Target, a putative small protein from Roseovarius: MTPRRISPQSLLSRIATLRRRHQDIDARITTEHQRPMPDMAMLKRLKQERLGLKDAIHVTRMMLGRIQPDTVRTG

Starting antibody Fv, with heavy (HC) and light (LC) chains each numbered sequentially: VH: QVQLVESGGGSVQPGRSLRLSCEASGFFFRYALMHWVRQPPGKGLEWVSSISFDGGDTAYADSVKGRFTISRDNARNSLYLQMNSLRLEDTAFYYCAKTSYFEGSNTFAIEYWGQGTLVTVSS VL: QSVLTQPPSASGTPGQRVTISCSGSSSIIGRYDIYWYQQLPGTAPKLLIYRNDNRPSGVPDRFSGSRSGTSASLAISGLRSEDEADYYCAALDISSGFHVVFGTGTKVTVL

A model of the two together, with the target as the first chain:
């Protein structure tokens, strides 16, 4: 079976999904920081996930830019 | 700290199968672009396969297409390589590898490697 | 398929400068950034240079990279016995962002 080519629409959908998740993680970090006794282990895990999401978003945007350079706008 | 530990290597006869595993820690595996790279003893590096963070996109070297399958289990932080119809030329150390993004240079590269697992295919 | 070609070996005495070339076999890949890996005997490769001339934290400044067209060079100045290793260039294939092409490798010997 021949591998399918990656479509620009698929990459854009992935970026949108990853950004939504990043926003959710940001909100959870903010909420936990506002607690009287924040769970520092949870904050560490959330911040690590936020960092991983940033990497995934950027890798996906670079893939899109290499396929169709003039379709990538500032994010 | 990032750690990648490969396992599943061994000696097999041509035509048989092996499954390699790589256990990852120290980063959020589910968001990482992952690779298998092999090196025949005394020879150079050869890219084998890559998989996107969600598993939806895979790529293979022509020498292994149709015989090898890369997969991942993000709940277990594990990367796999299913190797079917093994040949003498598949004898190599197999490395699990992770791509990192370098923000200051706006690029990505394979940065972290495991120690490798040896696959020997011989009669 | 595209191949990155390196000399099979290079040598120098301690303190000398050694350069390793890396060139594309057909220029089909085009304007790719070049990466360099050092592999000490019995170990996994280590990222030495990324995007032609950048060093990761912890890599001494006596390692430098440069690029001209589809050709690149790694230079090791002030050669030391611990630099005796195999060196590989690498490039990313544009088509999917997943493909990696490794150079043929250069064994550096310190005389």
């Amino acid at each position: 079976m021949t591998p399918r080519r990656i479509s620009p629409q698929s990459l854009l959908s992935r970026i949108a999904t990853l950004r939504r998740r990043h926003q959710d993680i940001d909100a959870r970090i903010t909420t936990e920081h506002q607690r009287p006794m924040p769970d520092m282990a949870m904050l560490k895990r959330l911040k690590q996930e936020r960092l991983g999401l940033k990497d995934a978003i950027h890798v996906t945007r670079m893939m899109l830019g290499r396929i169709q350079p003039d379709t990538v706008r500032t994010g | 700290q990032v750690q990648l530990v490969e396992s599943g290597g061994g000696s097999v006869q041509p035509g048989r199968s092996l499954r390699l595993s790589c256990e990852a820690s120290g980063f959020f595996f589910r968001y990482a672009l992952m690779h298998w790279v092999r090196q025949p003893p005394g020879k150079g590096l050869e890219w084998v396969s890559s998989i996107s963070f969600d598993g939806g996109d895979t790529a293979y070297a022509d020498s292994v297409k149709g015989r090898f399958t890369i997969s991942r289990d993000n709940a277990r932080n594990s990367l796999y390589l299913q190797m079917n119809s093994l040949r003498l030329e598949d004898t190599a150390f197999y490395y699990c590898a992770k791509t990192s993004y370098f923000e200051g240079s706006n690029t990505f590269a394979i940065e972290y490697w495991g120690q490798g697992t040896l696959v020997t295919v011989s009669s | 398929q595209s191949v990155l070609t390196q000399p099979p070996s290079a040598s120098g005495t301690p303190g000398q400068r050694v350069t390793i070339s890396c060139s594309g076999s057909s220029s089909i890949i085009g304007r790719y950034d070049i990466y360099w890996y050092q592999q000490l005997p019995g170990t996994a490769p280590k990222l030495l240079i990324y995007r032609n001339d950048n060093r990761p934290s912890g890599v001494p400044d006596r390692f430098s990279g440069s690029r001209s067209g589809t050709s690149a060079s790694l230079a090791i100045s002030g050669l030391r016995s611990e630099d005796e290793a195999d060196y590989y260039c690498a490039a990313l294939d544009i088509s999917s962002g997943f493909h990696v092409v490794f150079g043929t490798g250069t064994k550096v010997t310190v005389l």

All structures and binding changes were computed predictions, not laboratory measurements.

## Trial 1: HC aromatics

HC F28K+Y31L+F53M replaced three rings. Phe28 had rested on target Gln48 and Glu49, and Phe53 on target Leu18 and Ala56. Tyr31 had hydrogen-bonded to target Glu49 while covering Gly52, Leu53 and Ala56. Set against the starting design, the variant was a weaker predicted binder. It could not be placed reliably, so lost aromatic packing was only a plausible cause.

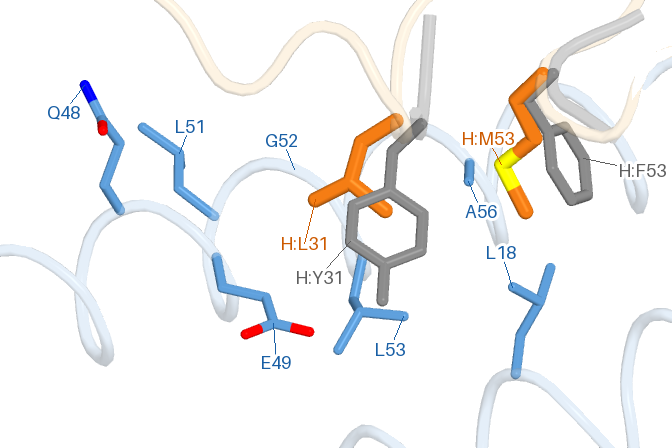
HC Y31L+F53M overlaid on the earlier pose near target Leu18, Glu49 and Ala56, with old side chains gray, new ones orange and target residues blue. These views use one predicted model apiece and draw its polar contacts as dashes; the text counts only contacts that most of the models share.

## Trial 2: HC 31, 33 and 101

HC Y31R+L33I+Y101M changed Tyr31 along with Leu33, which had touched target Val59, and Tyr101, which had lain against target Asp55 and hydrogen-bonded to His58. The variant was predicted to associate less readily than the running best. Its contacts were uncertain, but flexible chains may have been poor substitutes for two tyrosines that both packed and hydrogen-bonded.

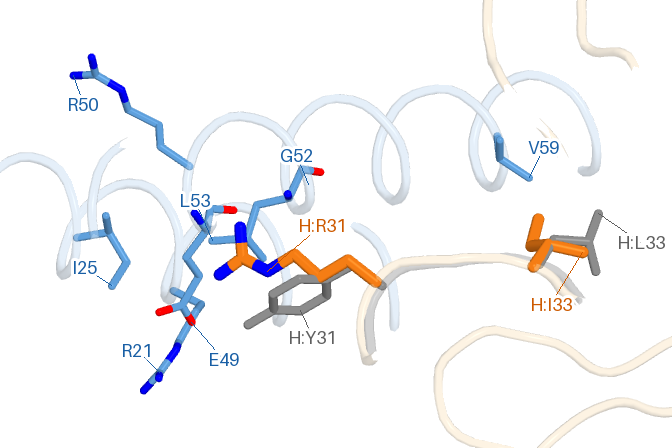
HC Y31R+L33I overlaid on the earlier pose near target Glu49, Leu53 and Val59.

## Trial 3: CDR-H1 and LC 95

HC F28M+R30N+Y31F came with LC S95G. HC Phe28 and Tyr31 had both met target Glu49, HC Arg30 had sat near the like-charged target Arg21, and LC Ser95 had lacked a steady partner. The variant was expected to lose affinity. No dependable pose emerged, and any relief of charge repulsion apparently failed to offset the other changes.

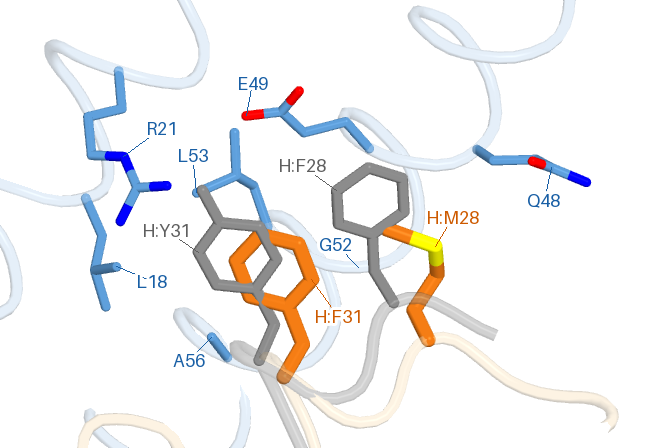
HC F28M+Y31F near target Gln48, Glu49 and Leu53.

## Trial 4: Polar side chains

HC Y31Q with LC S95N+G97R removed the ring over target Gly52 and Leu53 and altered two LC positions without stable contacts. With these mutations introduced, predicted affinity fell, and the starting design remained the running best. The binding mode was unresolved. Loss of HC Tyr31, common to every trial so far, was a suspect but had not been isolated.

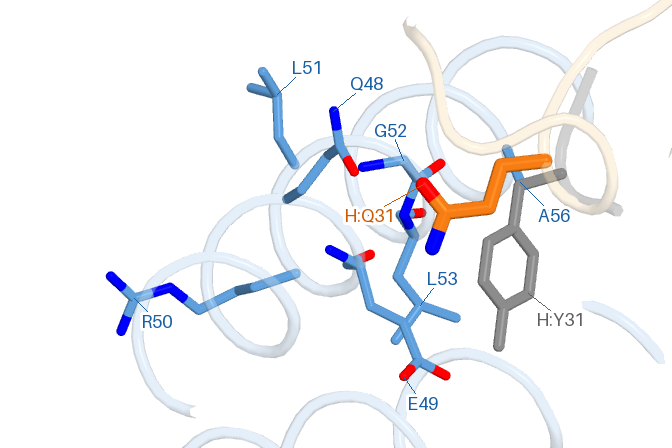
HC Y31Q overlaid on the earlier pose near target Glu49, Gly52 and Leu53.

## Trial 5: HC 99 and LC 98

HC T99S was paired with LC F98I. The threonine had made no consistent contact, while the phenylalanine had leaned on target Met63. The variant was a stronger predicted binder than the running best, and both mutations were carried forward.

HC Ser99 grazed target Asp55, and LC Ile98 just reached target Val59 and Arg66. HC Phe108 gained packing against target Asp55, while HC Tyr101 lost its hydrogen bond to target His58. These contacts did not clearly explain the gain.

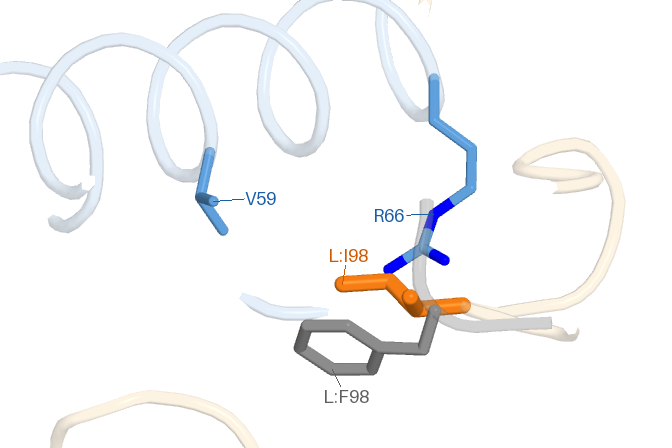
LC F98I near target Val59 and Arg66, with the old binder overlaid on the new pose.

## Trial 6: Three loops

HC G26E+Y31Q+N106Y came with LC I98L. The HC Gly26 backbone had hydrogen-bonded to target Gln48, and HC Tyr31 to target Glu49. HC Asn106 had brushed target Met62, as LC Ile98 had target Val59 and Arg66. The variant was predicted to associate far less readily than the running best. Without a trustworthy pose, the missing tyrosine was again just one possible cause.

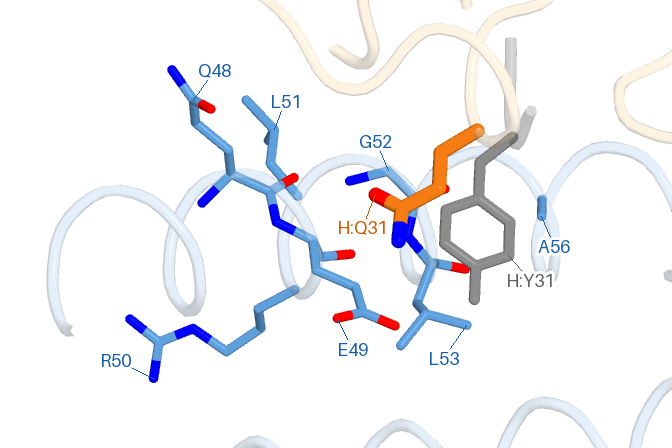
HC Y31Q overlaid on the earlier pose near target Gln48, Glu49 and Ala56.

## Trial 7: HC 26, 28, 54 and 100

HC G26L+F28Y+D54P+S100P changed both residues touching target Gln48, the aspartate salt-bridged to target Arg14, and a serine skimming target Asp55. The variant was expected to suffer a large loss of affinity. Its placement was uncertain. Removing the charge may have hurt, and prolines, which restrict the backbone, may have distorted the loops.

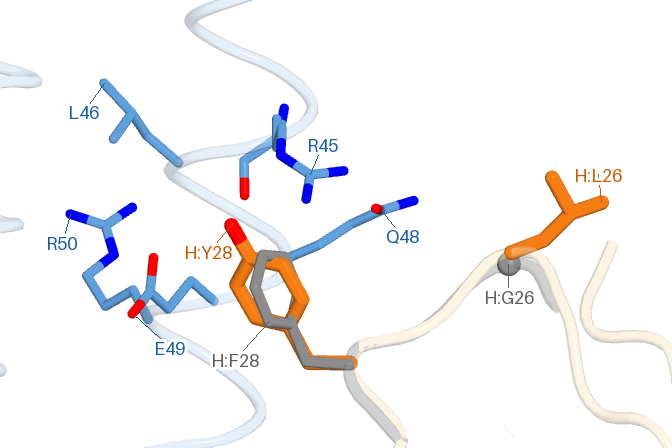
HC G26L+F28Y overlaid on the earlier pose near target Arg45, Gln48 and Glu49.

## Trial 8: HC 53, 57, 108 and LC 98

HC F53H+D57I+F108I came with LC I98L. HC Phe53 had touched target Ala56, HC Asp57 target Met63, and HC Phe108 target Asp55, His58, Val59 and Met62. LC Ile98 had made only glancing contacts. With these mutations introduced, computed affinity rose, and all four joined the running best.

HC His53 met target Leu18 and Ala56, and HC Tyr31 also reached that leucine. HC Ile57 spanned target Ile6, Arg14 and Met63, HC Ile108 kept the ring's partners except target Asp55, and LC Leu98 settled against target Met63. Surrounding this methionine with aliphatic chains instead of a carboxylate probably helped, though no single mutation could be credited.

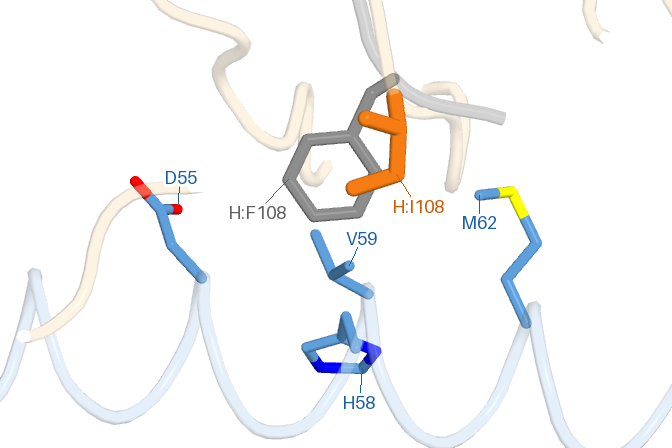
HC F108I near target Asp55, His58, Val59 and Met62.

## Trial 9: The CDR3 loops

HC G104S with LC I94P+G97L changed three residues that had no lasting contact with the target. Set against the running best, the variant was a stronger predicted binder, and all three mutations were kept.

LC Leu97 nestled against target Ile6, Met63 and Ile67. LC Pro94 only brushed target Arg66, and HC Ser104 found no steady partner. Wider coverage of the hydrophobic patch was the likeliest explanation, although the proline might also have stiffened the loop.

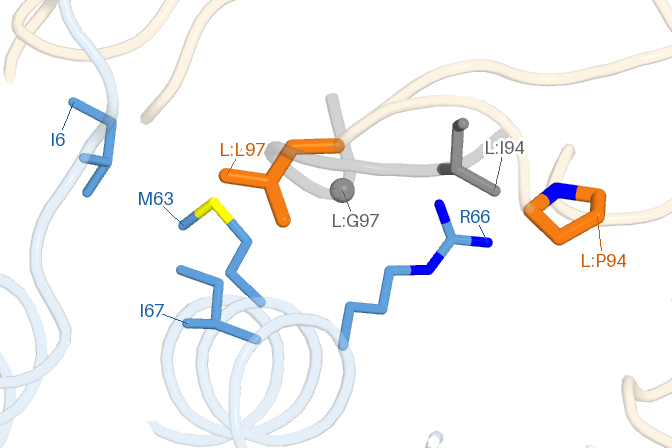
LC I94P+G97L near target Ile6, Met63, Arg66 and Ile67.

## Trial 10: Three leucines and a charge

HC L33H+E103R came with LC L92M+L98V. HC Leu33 had contacted target Val59, and HC Glu103 had salt-bridged to target Lys54. LC Leu92 had lain against target Met62 and Arg66, and LC Leu98 against target Met63. The variant was predicted to associate far less readily than the running best.

The pose shifted, none of the leucine replacements held a steady contact, and HC Arg103 sat against the like-charged target Lys54. HC Lys98 also lost its salt bridge to target Asp55. Repulsion and lost packing probably outweighed new contacts, including a bridge from LC Asp93 to target Arg66.

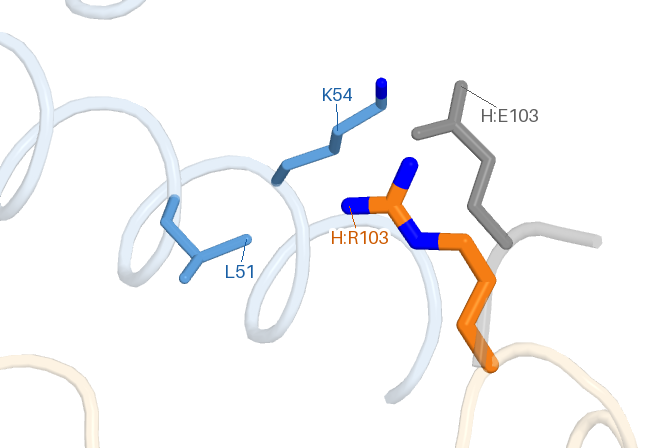
HC E103R near target Leu51 and Lys54.

## Trial 11: HC 57, 100 and LC 96

HC I57L+S100K came with LC S96T. HC Ile57 had touched target Ile6, Arg14 and Met63, HC Ser100 had grazed target Asp55, and LC Ser96 had made a backbone hydrogen bond with target Arg66. The variant was expected to lose affinity.

HC Leu57 no longer reached target Arg14. HC Lys100 only skimmed target Asp55, which lost its bridge to HC Lys98. LC Thr96, Leu92 and Asp93 all disengaged from target Arg66, suggesting that this network was easily disturbed.

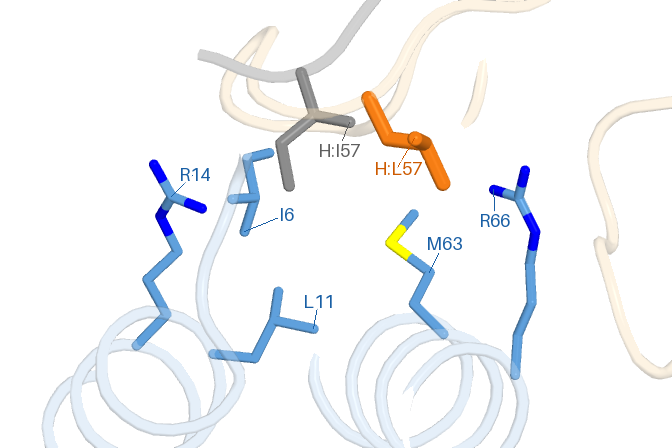
HC I57L near target Ile6, Arg14 and Met63.

## Trial 12: Two valines

HC L33V+D54V shortened the leucine on target Val59 and removed the charge paired with target Arg14. With these mutations introduced, modelled affinity fell below that of the running best.

In a shifted pose, HC Val33 scarcely reached target Val59, and HC Val54 lay against target Arg14 without a salt bridge. Backbone hydrogen bonds formed to target Gln48 and Arg14, but some contacts with target Asp55, Met62 and Arg66 disappeared. Reach and charge may both have mattered.

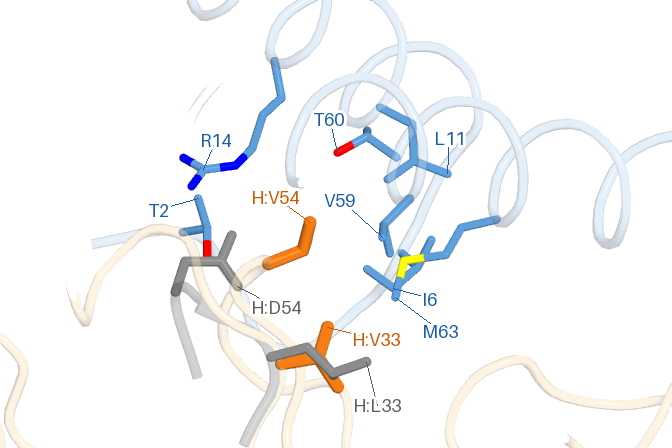
HC L33V+D54V near target Arg14 and Val59, with the old binder overlaid on the new pose.

## Trial 13: Earlier residues

HC I57D+I108F with LC L97G+L98I restored earlier residues at three positions around target Met63 and one facing target His58, Val59 and Met62. The variant was a far weaker predicted binder than the running best.

HC Asp57 salt-bridged to target Arg66, and HC Phe108 regained target Asp55. However, LC Gly97 merely grazed target Met62, and LC Ile98 had no stable partner. The new bridge apparently could not replace hydrophobic coverage of target Ile6, Met63 and Ile67.

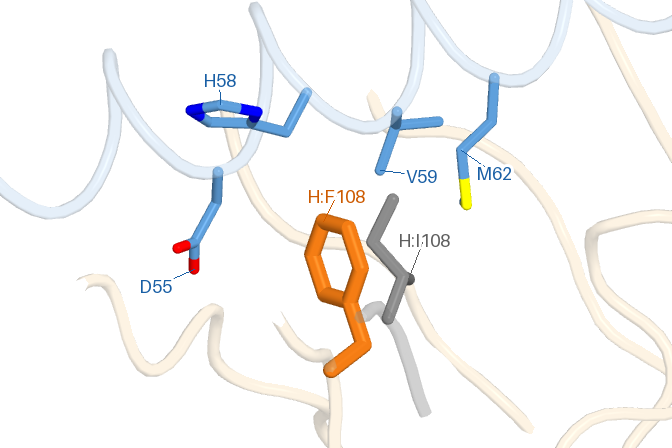
HC I108F near target Asp55, His58, Val59 and Met62.

## Trial 14: HC 33 and LC 98

HC L33H with LC L98I replaced the leucines on target Val59 and Met63, respectively. The variant was predicted to associate far less readily than the running best.

HC His33 still met target Val59, but the pose moved and LC Ile98 hardly reached target Met63. LC Leu92 and Asp93 lost target Arg66, and LC Leu97 lost target Ile6. A polar ring, a chain branched nearer the backbone, or both may have fitted this nonpolar surface poorly.

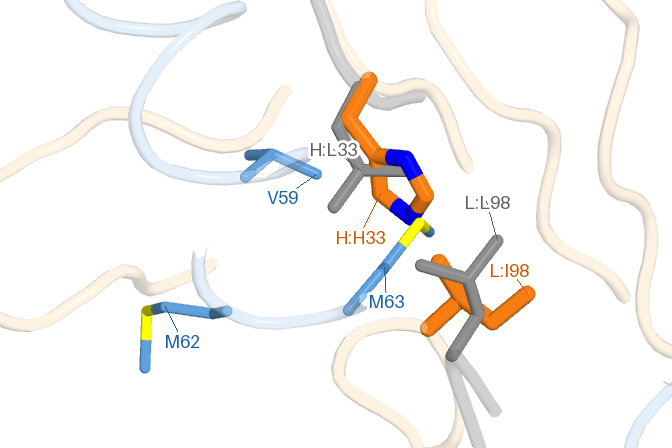
HC L33H and LC L98I near target Val59, Met62 and Met63.

## Trial 15: HC 31, 54 and CDR-L3

HC Y31S+D54Y came with LC L97F+L98I. HC Tyr31 had covered target Leu18, Glu49, Gly52, Leu53 and Ala56, HC Asp54 had paired with target Arg14, and both LC leucines had touched target Met63. The variant was expected to lose much affinity relative to the running best. No reliable pose was found, perhaps because several separate anchors changed together.

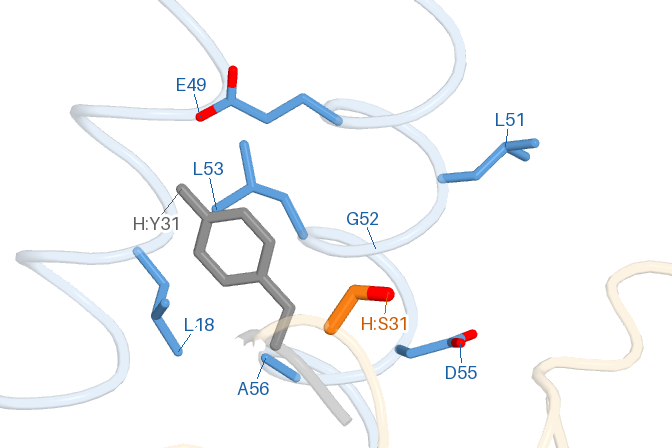
HC Y31S overlaid on the earlier pose near target Leu18, Glu49 and Leu53.

## What the predictions favored

The overall best came from trial 9 and carried HC F53H+D57I+T99S+G104S+F108I and LC I94P+G97L+F98L. It was predicted to bind far better than the start, with a confidently modelled interface.

Final sequence: VH: QVQLVESGGGSVQPGRSLRLSCEASGFFFRYALMHWVRQPPGKGLEWVSSISHDGGITAYADSVKGRFTISRDNARNSLYLQMNSLRLEDTAFYYCAKSSYFESSNTIAIEYWGQGTLVTVSS VL: QSVLTQPPSASGTPGQRVTISCSGSSSIIGRYDIYWYQQLPGTAPKLLIYRNDNRPSGVPDRFSGSRSGTSASLAISGLRSEDEADYYCAALDPSSLLHVVFGTGTKVTVL

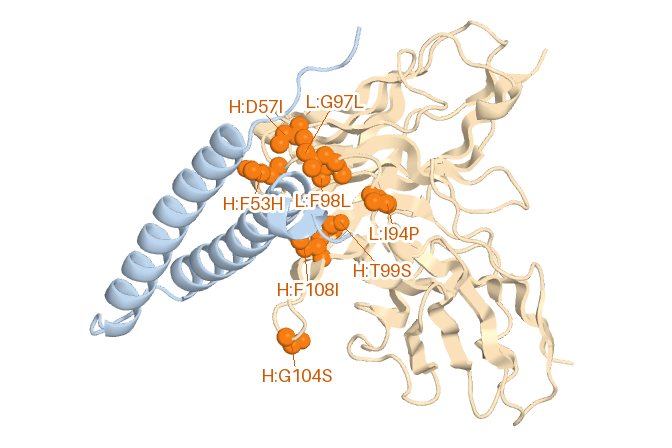
The whole final complex, with the target pale blue, the binder pale orange and side chains that differ from the start as orange spheres.

The predictions favored aliphatic coverage of the target's nonpolar surface: HC Ile57, LC Leu97 and LC Leu98 around target Met63, and HC Leu33, HC Ile108 and LC Leu92 along target Val59 and Met62. Nearby, HC His53 covered target Leu18 and Ala56. Every improvement retained the aromatic HC Phe28 and Tyr31 at target Glu49, and HC Tyr101 at target Asp55 and His58.

The favored design also matched charges, pairing HC Asp54 with target Arg14, HC Glu103 with target Lys54, HC Lys98 with target Asp55, and HC Arg30 with target Glu49. LC Asp93 and Ser96 held target Arg66 through backbone hydrogen bonds.

The predictions disfavored variants that replaced HC Tyr31, Leu33 or Asp54, reversed the charge at HC 103, or put isoleucine or valine in place of LC Leu98. Because mutations always came in groups, each of these single-position preferences remained an inference.